A protein surface that is half grease and half positive charge sets a binder two tasks at once: cover the grease, and answer the charge without leaving polar groups unpaired. That was the problem posed by our target, a bacterial thioredoxin-dependent peroxiredoxin, an enzyme that uses a reactive cysteine to destroy peroxides. The effects on binding reported here, like the structures, are plausible but computed, and nothing was measured.

Target: MDRRTFLGGSLLAALSLLLHPSRARAMGGTLPEIGQPAPDFDLDGVAPSADGNVVTTHRSQADFRGRWLALYFYPKDFTSGCTLEARGFQRDLEAFHARNAEVVGVSADDPDAHLSFCSSEGLAYPLLSDPGGAVSRRFGSWLPPFSARHTFLIDPDGVLRASWVAVRPSGHSQEVLAELARLQGETAG
Starting binder, a minibinder of 85 residues: SERERTRLYRRLADELRGLYERYKREEDVRRLKGVAAGLYAVAVFIYYSSKPPEDPNIMVELADLYEEALLVIEELERRRRARRQ

On the target, L17 and L18 sit on a helix, with P144, P145 and F146 on a nearby loop. R25, R149 and R168 supply positive charge, and K76, T79 and S80 form a more polar edge. The starting binder met this surface with helices 2 and 3. Its Y40 and Y47 lay against the greasy parts, its N57 hydrogen-bonded to S80, and its D64, E67, E68 and E74 faced the arginines.

Each mutant was compared with the current lead, replacing it only if it scored a predicted improvement.

**Mutant 1: N57L and E74Y**

These two swaps, both on the binder's helix 3, made the modelled interaction much weaker. In the lead, N57 packed against T79 and hydrogen-bonded to S80, while E74 formed a salt bridge with R25. The mutant's pose was too uncertain to read new contacts. Leucine cannot replace those hydrogen bonds, nor tyrosine the negative charge, so either loss may have contributed.

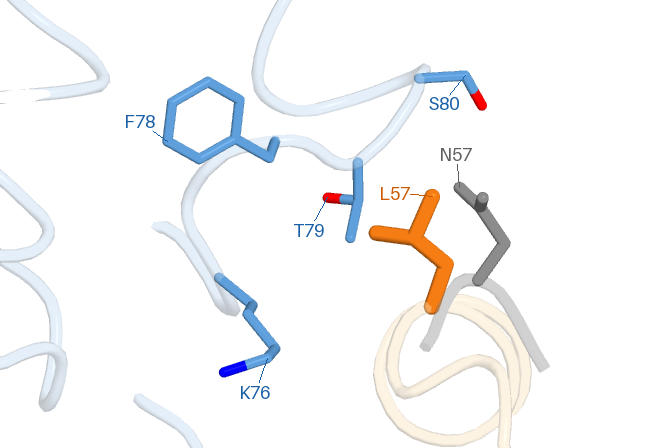
N57L laid onto the earlier design's pose, near the target's K76, T79 and S80, with the old side chain gray, the new one orange and the target blue. In every panel, a dashed line is a polar contact in that particular model; the discussion ignores those that don't recur across predictions.

**Mutant 2: G34F and N57L**

With G34F on helix 2 and N57L on helix 3, the mutant underperformed in silico. F34 gained a greasy contact with L18, which G34 had only grazed. L57 still touched T79 and S80, but the hydrogen bonds were gone. Perhaps the added grease did not repay that polar loss, though the pair cannot be separated.

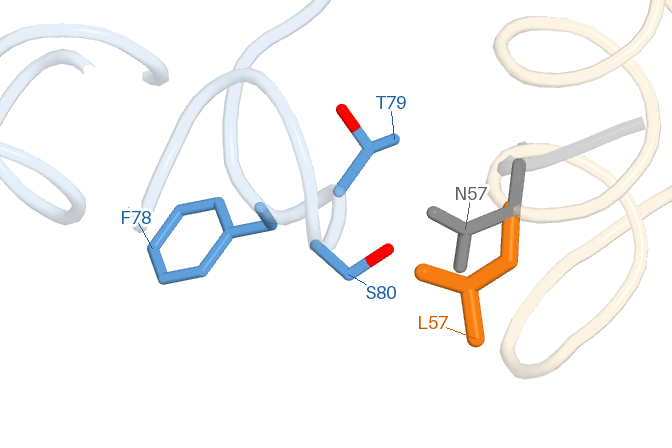
N57L beside the target's F78, T79 and S80.

**Mutant 3: R7E and R80Q**

Swapping R7 on helix 1 for glutamate and R80 on helix 3 for glutamine gave a mutant that outperformed the lead in silico. It became the current lead, and both swaps were carried forward. Neither position held a steady target contact before or after, so the contacts do not explain the gain.

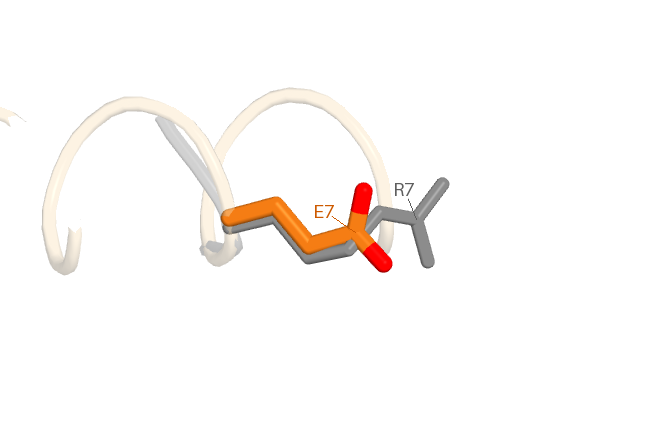
R7E, with the old binder laid onto the new pose and no target residue close enough to be drawn.

**Mutant 4: P56M and E67A**

Here P56, at the start of helix 3, became methionine, and E67, further along, became alanine. The modelled interaction got stronger, and this mutant became the current lead with both swaps kept. P56 had touched T79; M56 lay against K76 instead. E67 had rested on A148, and the smaller A67 settled on A166. Y47 also gained K76, while Y40 lost L143 and N57 lost one of its hydrogen bonds. One possible reason is that a small, uncharged residue suits the alanines near position 67, but M56 may deserve the credit.

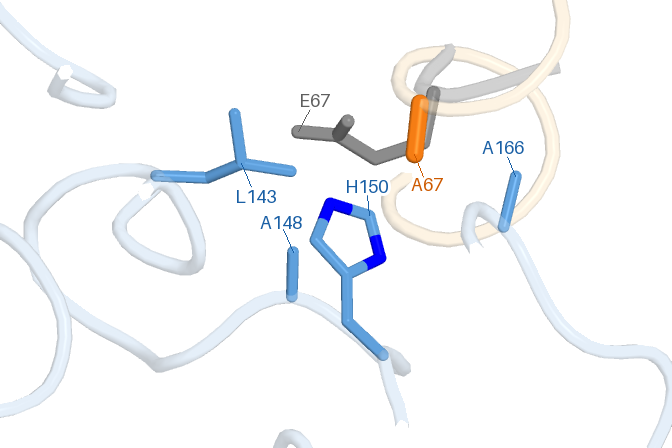
E67A near the target's L143, A148, H150 and A166.

**Mutant 5: V44S and Y47E**

Two helix 2 swaps, V44S and Y47E, left the mutant far behind the lead in silico. V44 had only brushed S10, P144 and P145, whereas Y47 had covered K76, P145 and F146. Neither new side chain kept a steady contact, and Y40 lost its hydrogen bond to the backbone of P144. Glutamate is a poor substitute for an aromatic ring against proline and phenylalanine, a likely part of the drop.

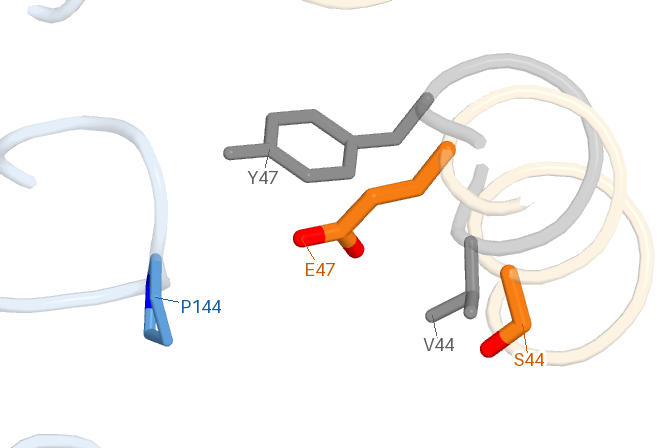
Y47E and V44S near the target's P144, with the old binder laid onto the new pose.

**Mutant 6: L70N and E74R**

L70N and E74R, both on helix 3, left the predicted binding essentially unchanged. L70 had barely reached L143, and N70 reached nothing steadily. E74 gave up its salt bridge with R25, and R74 merely grazed L31. That salt bridge may therefore add little here, unless the other swap hid its loss.

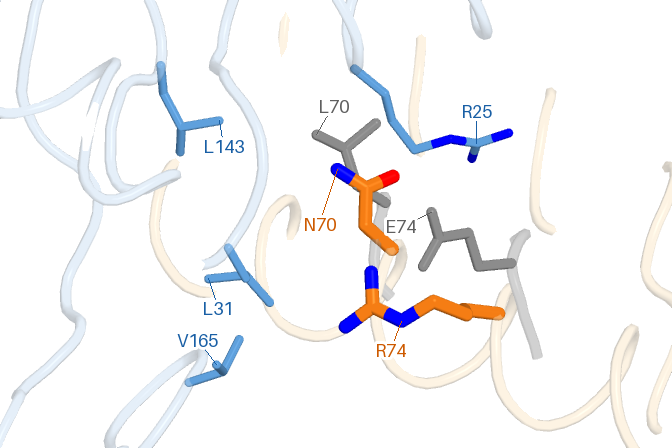
E74R and L70N around the target's R25, L31, L143 and V165.

**Mutant 7: N57L and A67M**

This mutant paired N57L with A67M, again on helix 3, and the modelled interaction became much weaker. L57 packed on T79 and S80 but lost the side chain's hydrogen bond to the backbone of S80. M67 touched L143, A148 and A166, more than A67 had, yet Y47 and M59 both let go of K76. Losing the hydrogen bond is one plausible cause; the bulk of M67 could be another.

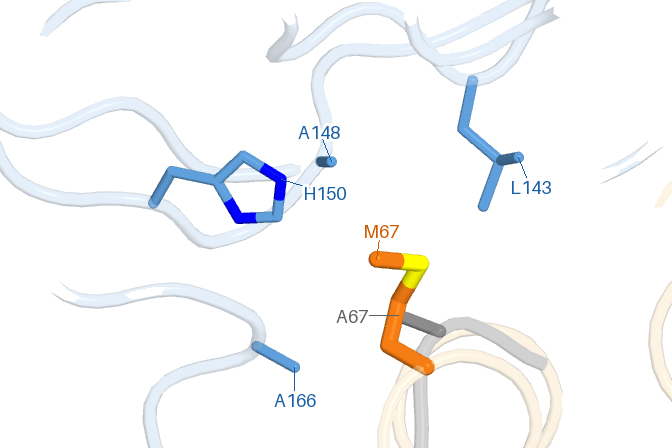
A67M among the target's L143, A148, H150 and A166.

**Mutant 8: K33Y and Y40L**

K33Y and Y40L, both on helix 2, produced a mutant that underperformed in silico. Y33 gained contacts with L17 and P21, where K33 had none. Y40 had packed on L17, M27 and P144 and hydrogen-bonded to the backbone of P144; L40 touched only A13. Leucine has neither ring nor hydroxyl, which probably hurt.

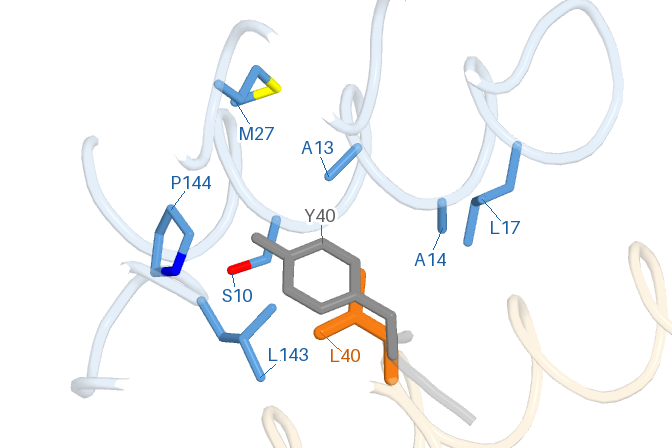
Y40L near the target's A13, L17, M27 and P144.

**Mutant 9: Y40F and E68H**

Swapping Y40 for phenylalanine and helix 3's E68 for histidine gave a weaker predicted interaction. F40 kept its greasy contacts with L17 and P144 and added A14 and L143, but lost the hydrogen bond. H68 packed on A166 and R168 and bonded to the backbone of A166, though without E68's salt bridge to R168. The missing hydroxyl, the missing charge or both may explain the result.

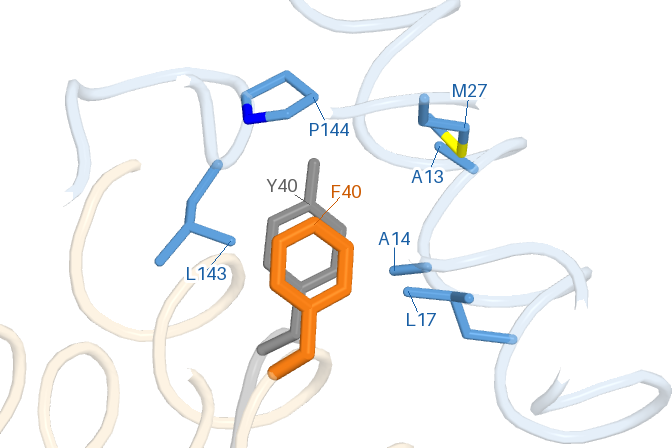
Y40F near the target's A14, L17, L143 and P144.

**Mutant 10: Y66R and E77A**

With Y66R and E77A on helix 3, the modelled interaction got weaker. Y66 had packed on L143, which R66 scarcely reached, and Y47 and M59 lost K76. Position 77 touched nothing steadily in either version. A charged arginine probably suits greasy L143 less well than tyrosine does.

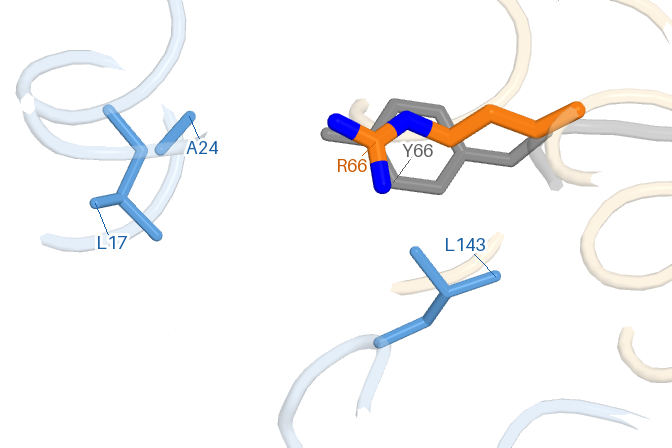
Y66R near the target's L17, A24 and L143.

**Mutant 11: N57Q and M59I**

N57Q and M59I on helix 3 made a mutant that underperformed the lead in silico. Q57 kept the hydrogen bond to the backbone of S80 and even added another to S80. I59 held F146 but dropped K76. The whole pose shifted: A63 lost F146, while E21 gained a salt bridge with R168. Glutamine's extra length may have fitted poorly, but the contacts do not settle it.

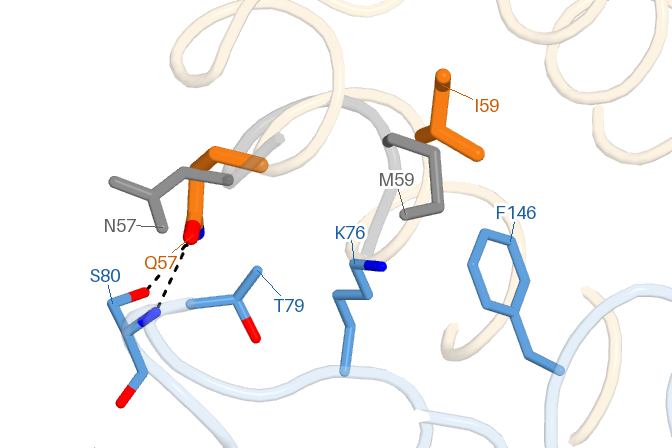
N57Q and M59I near the target's K76, T79, S80 and F146.

**Mutant 12: M56Y and V60L**

Both swaps enlarged a helix 3 side chain, M56 to tyrosine and V60 to leucine, and predicted binding fell sharply. M56 had lain on K76, and V60 on P75 and T79. No trustworthy pose emerged for the mutant, so its contacts cannot be compared. Excess bulk is a reasonable guess.

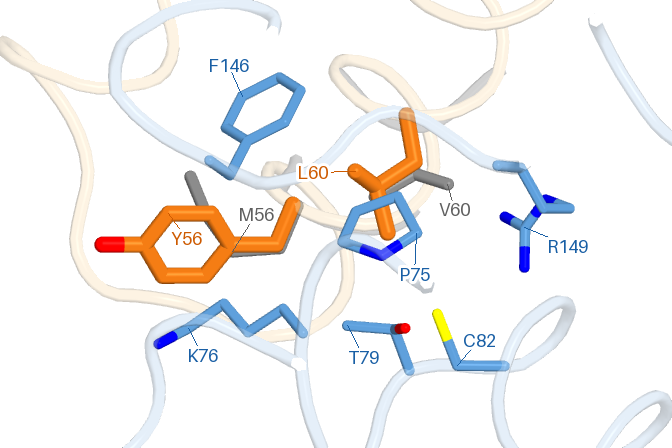
V60L and M56Y near the target's P75, K76, T79 and F146.

**Mutant 13: Y40Q and E68V**

Y40Q and E68V gave a modelled interaction weaker than the lead's. Q40 kept L17 but lost M27, P144 and the hydrogen bond. V68 merely grazed A166, and the salt bridge to R168 disappeared. Glutamine lacks the aromatic ring and valine the charge, so both losses could matter.

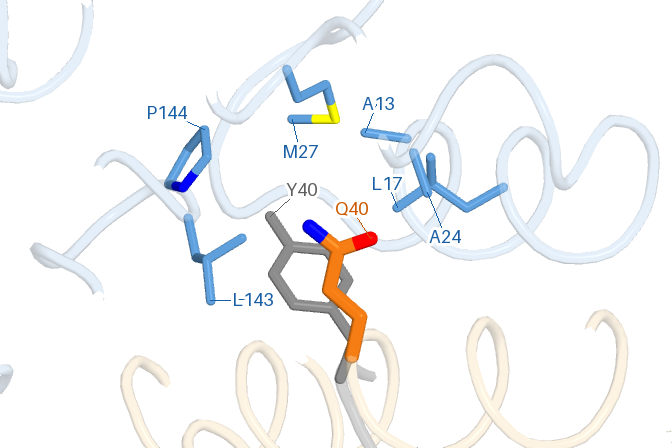
Y40Q near the target's L17, M27, L143 and P144.

**Mutant 14: M56V and D64E**

M56V and D64E, both on helix 3, sent the mutant far below the lead in silico. Oddly, the swapped residues kept their partners: V56 stayed on K76, and E64 held its salt bridge with R149 while adding P75. Elsewhere, Y47 lost F146, Y48 lost P145 and M59 lost K76. Those losses fit a weaker interface, but why these swaps caused them is unclear.

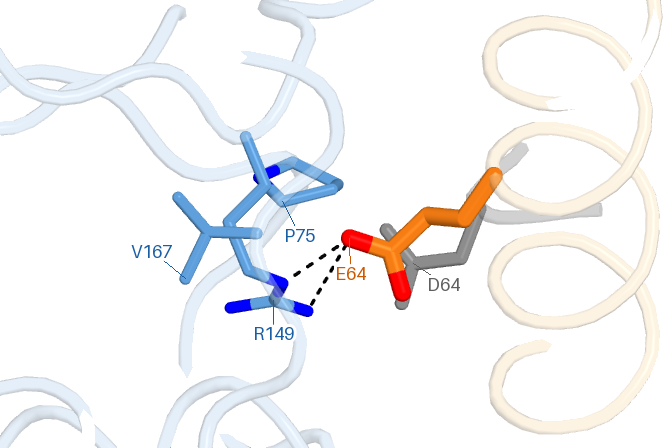
D64E near the target's P75, R149 and V167.

**Mutant 15: N57E and E68P**

N57E and E68P on helix 3 weakened the modelled interaction. E57 preserved the hydrogen bond to the backbone of S80 and added one to S80 itself. P68 packed on A166 but could not pair with R168, and Y47 lost K76 and F146. The lost charge at 68 is a likely contributor, and proline can also disturb a helix.

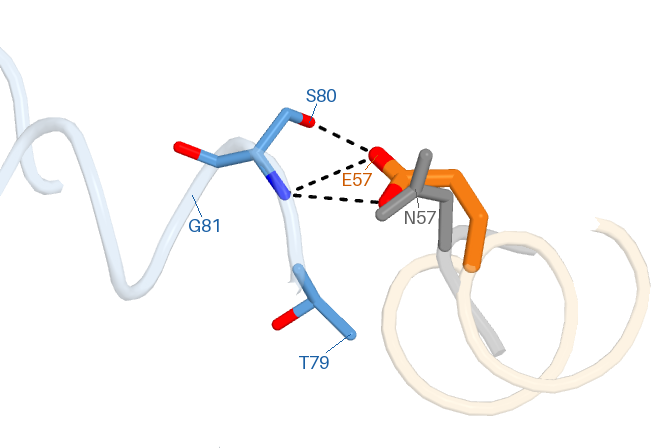
N57E near the target's T79, S80 and G81.

**Mutant 16: N57H and E68F**

This mutant, with N57H and E68F, also underperformed in silico. H57 kept the hydrogen bond to the backbone of S80 and packed on T79 and S80. F68 lay on A166 and R168, yet an uncharged ring cannot form E68's salt bridge, which may account for the drop.

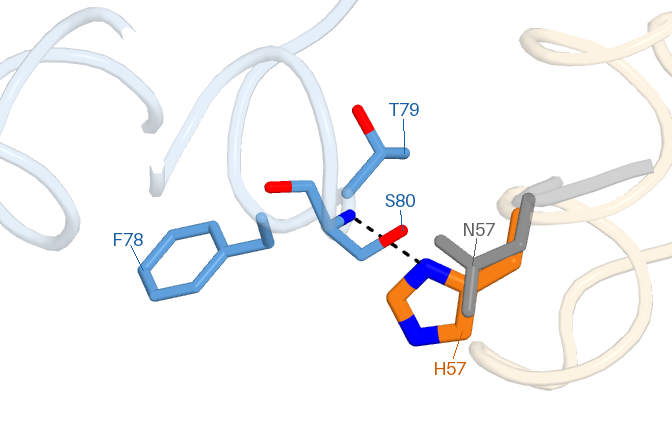
N57H near the target's F78, T79 and S80.

**Mutant 17: Y9W and F45Y**

Y9W on helix 1 and F45Y on helix 2 left predicted binding about level with the lead. Neither position had a steady target contact before or after, which fits the flat result.

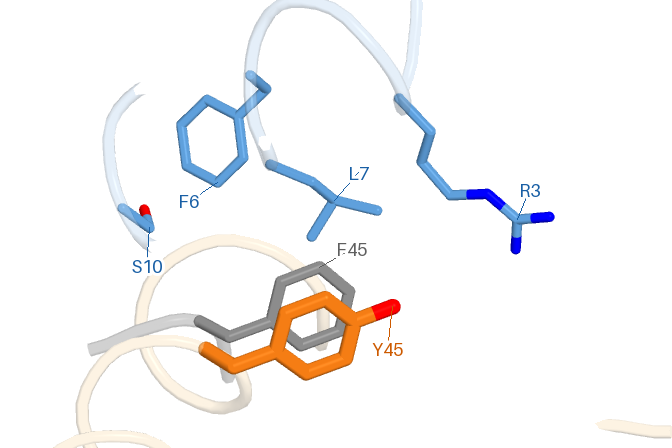
F45Y near the target's R3, F6, L7 and S10.

**What this target wants**

The overall best was mutant 4, carrying R7E, R80Q, P56M and E67A, and its modelled interaction was far stronger than the starting design's.

Final binder: SERERTELYRRLADELRGLYERYKREEDVRRLKGVAAGLYAVAVFIYYSSKPPEDMNIMVELADLYAEALLVIEELERRQRARRQ

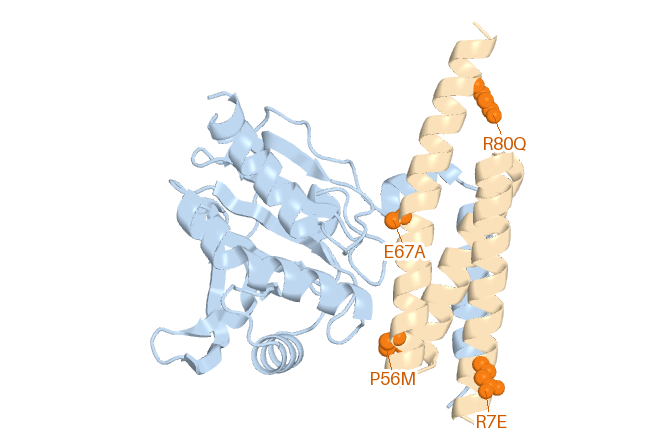
The whole final complex, target pale blue and binder pale orange, with the side chains that differ from the start as orange spheres.

The predictions favor aromatic side chains on helix 2. Y40 covered L17, M27 and P144 while hydrogen-bonding to the P144 backbone, and leucine, phenylalanine and glutamine there all came with weaker results. Y47 belongs against K76, P145 and F146, where glutamate looked poor. On helix 3, Y66 appears to suit L143 better than arginine.

The same helix should keep asparagine at 57, facing S80. Five replacements, leucine among them, fared worse, even those that kept the hydrogen bond, so size or shape may matter too. E68 should stay acidic opposite R168, since four uncharged or weakly basic replacements all accompanied losses. D64 pairs with R149, and lengthening it gained nothing visible. M56 and V60 seem to tolerate change badly, and A67 is best left small.

Most of these swaps came in pairs, so each lesson is a lean rather than a proof. The E74 salt bridge to R25 looks dispensable on one test, though a tyrosine there featured in a poor mutant. Above all, the predictions caution against buying extra greasy contact at the cost of a hydrogen bond or a matched charge.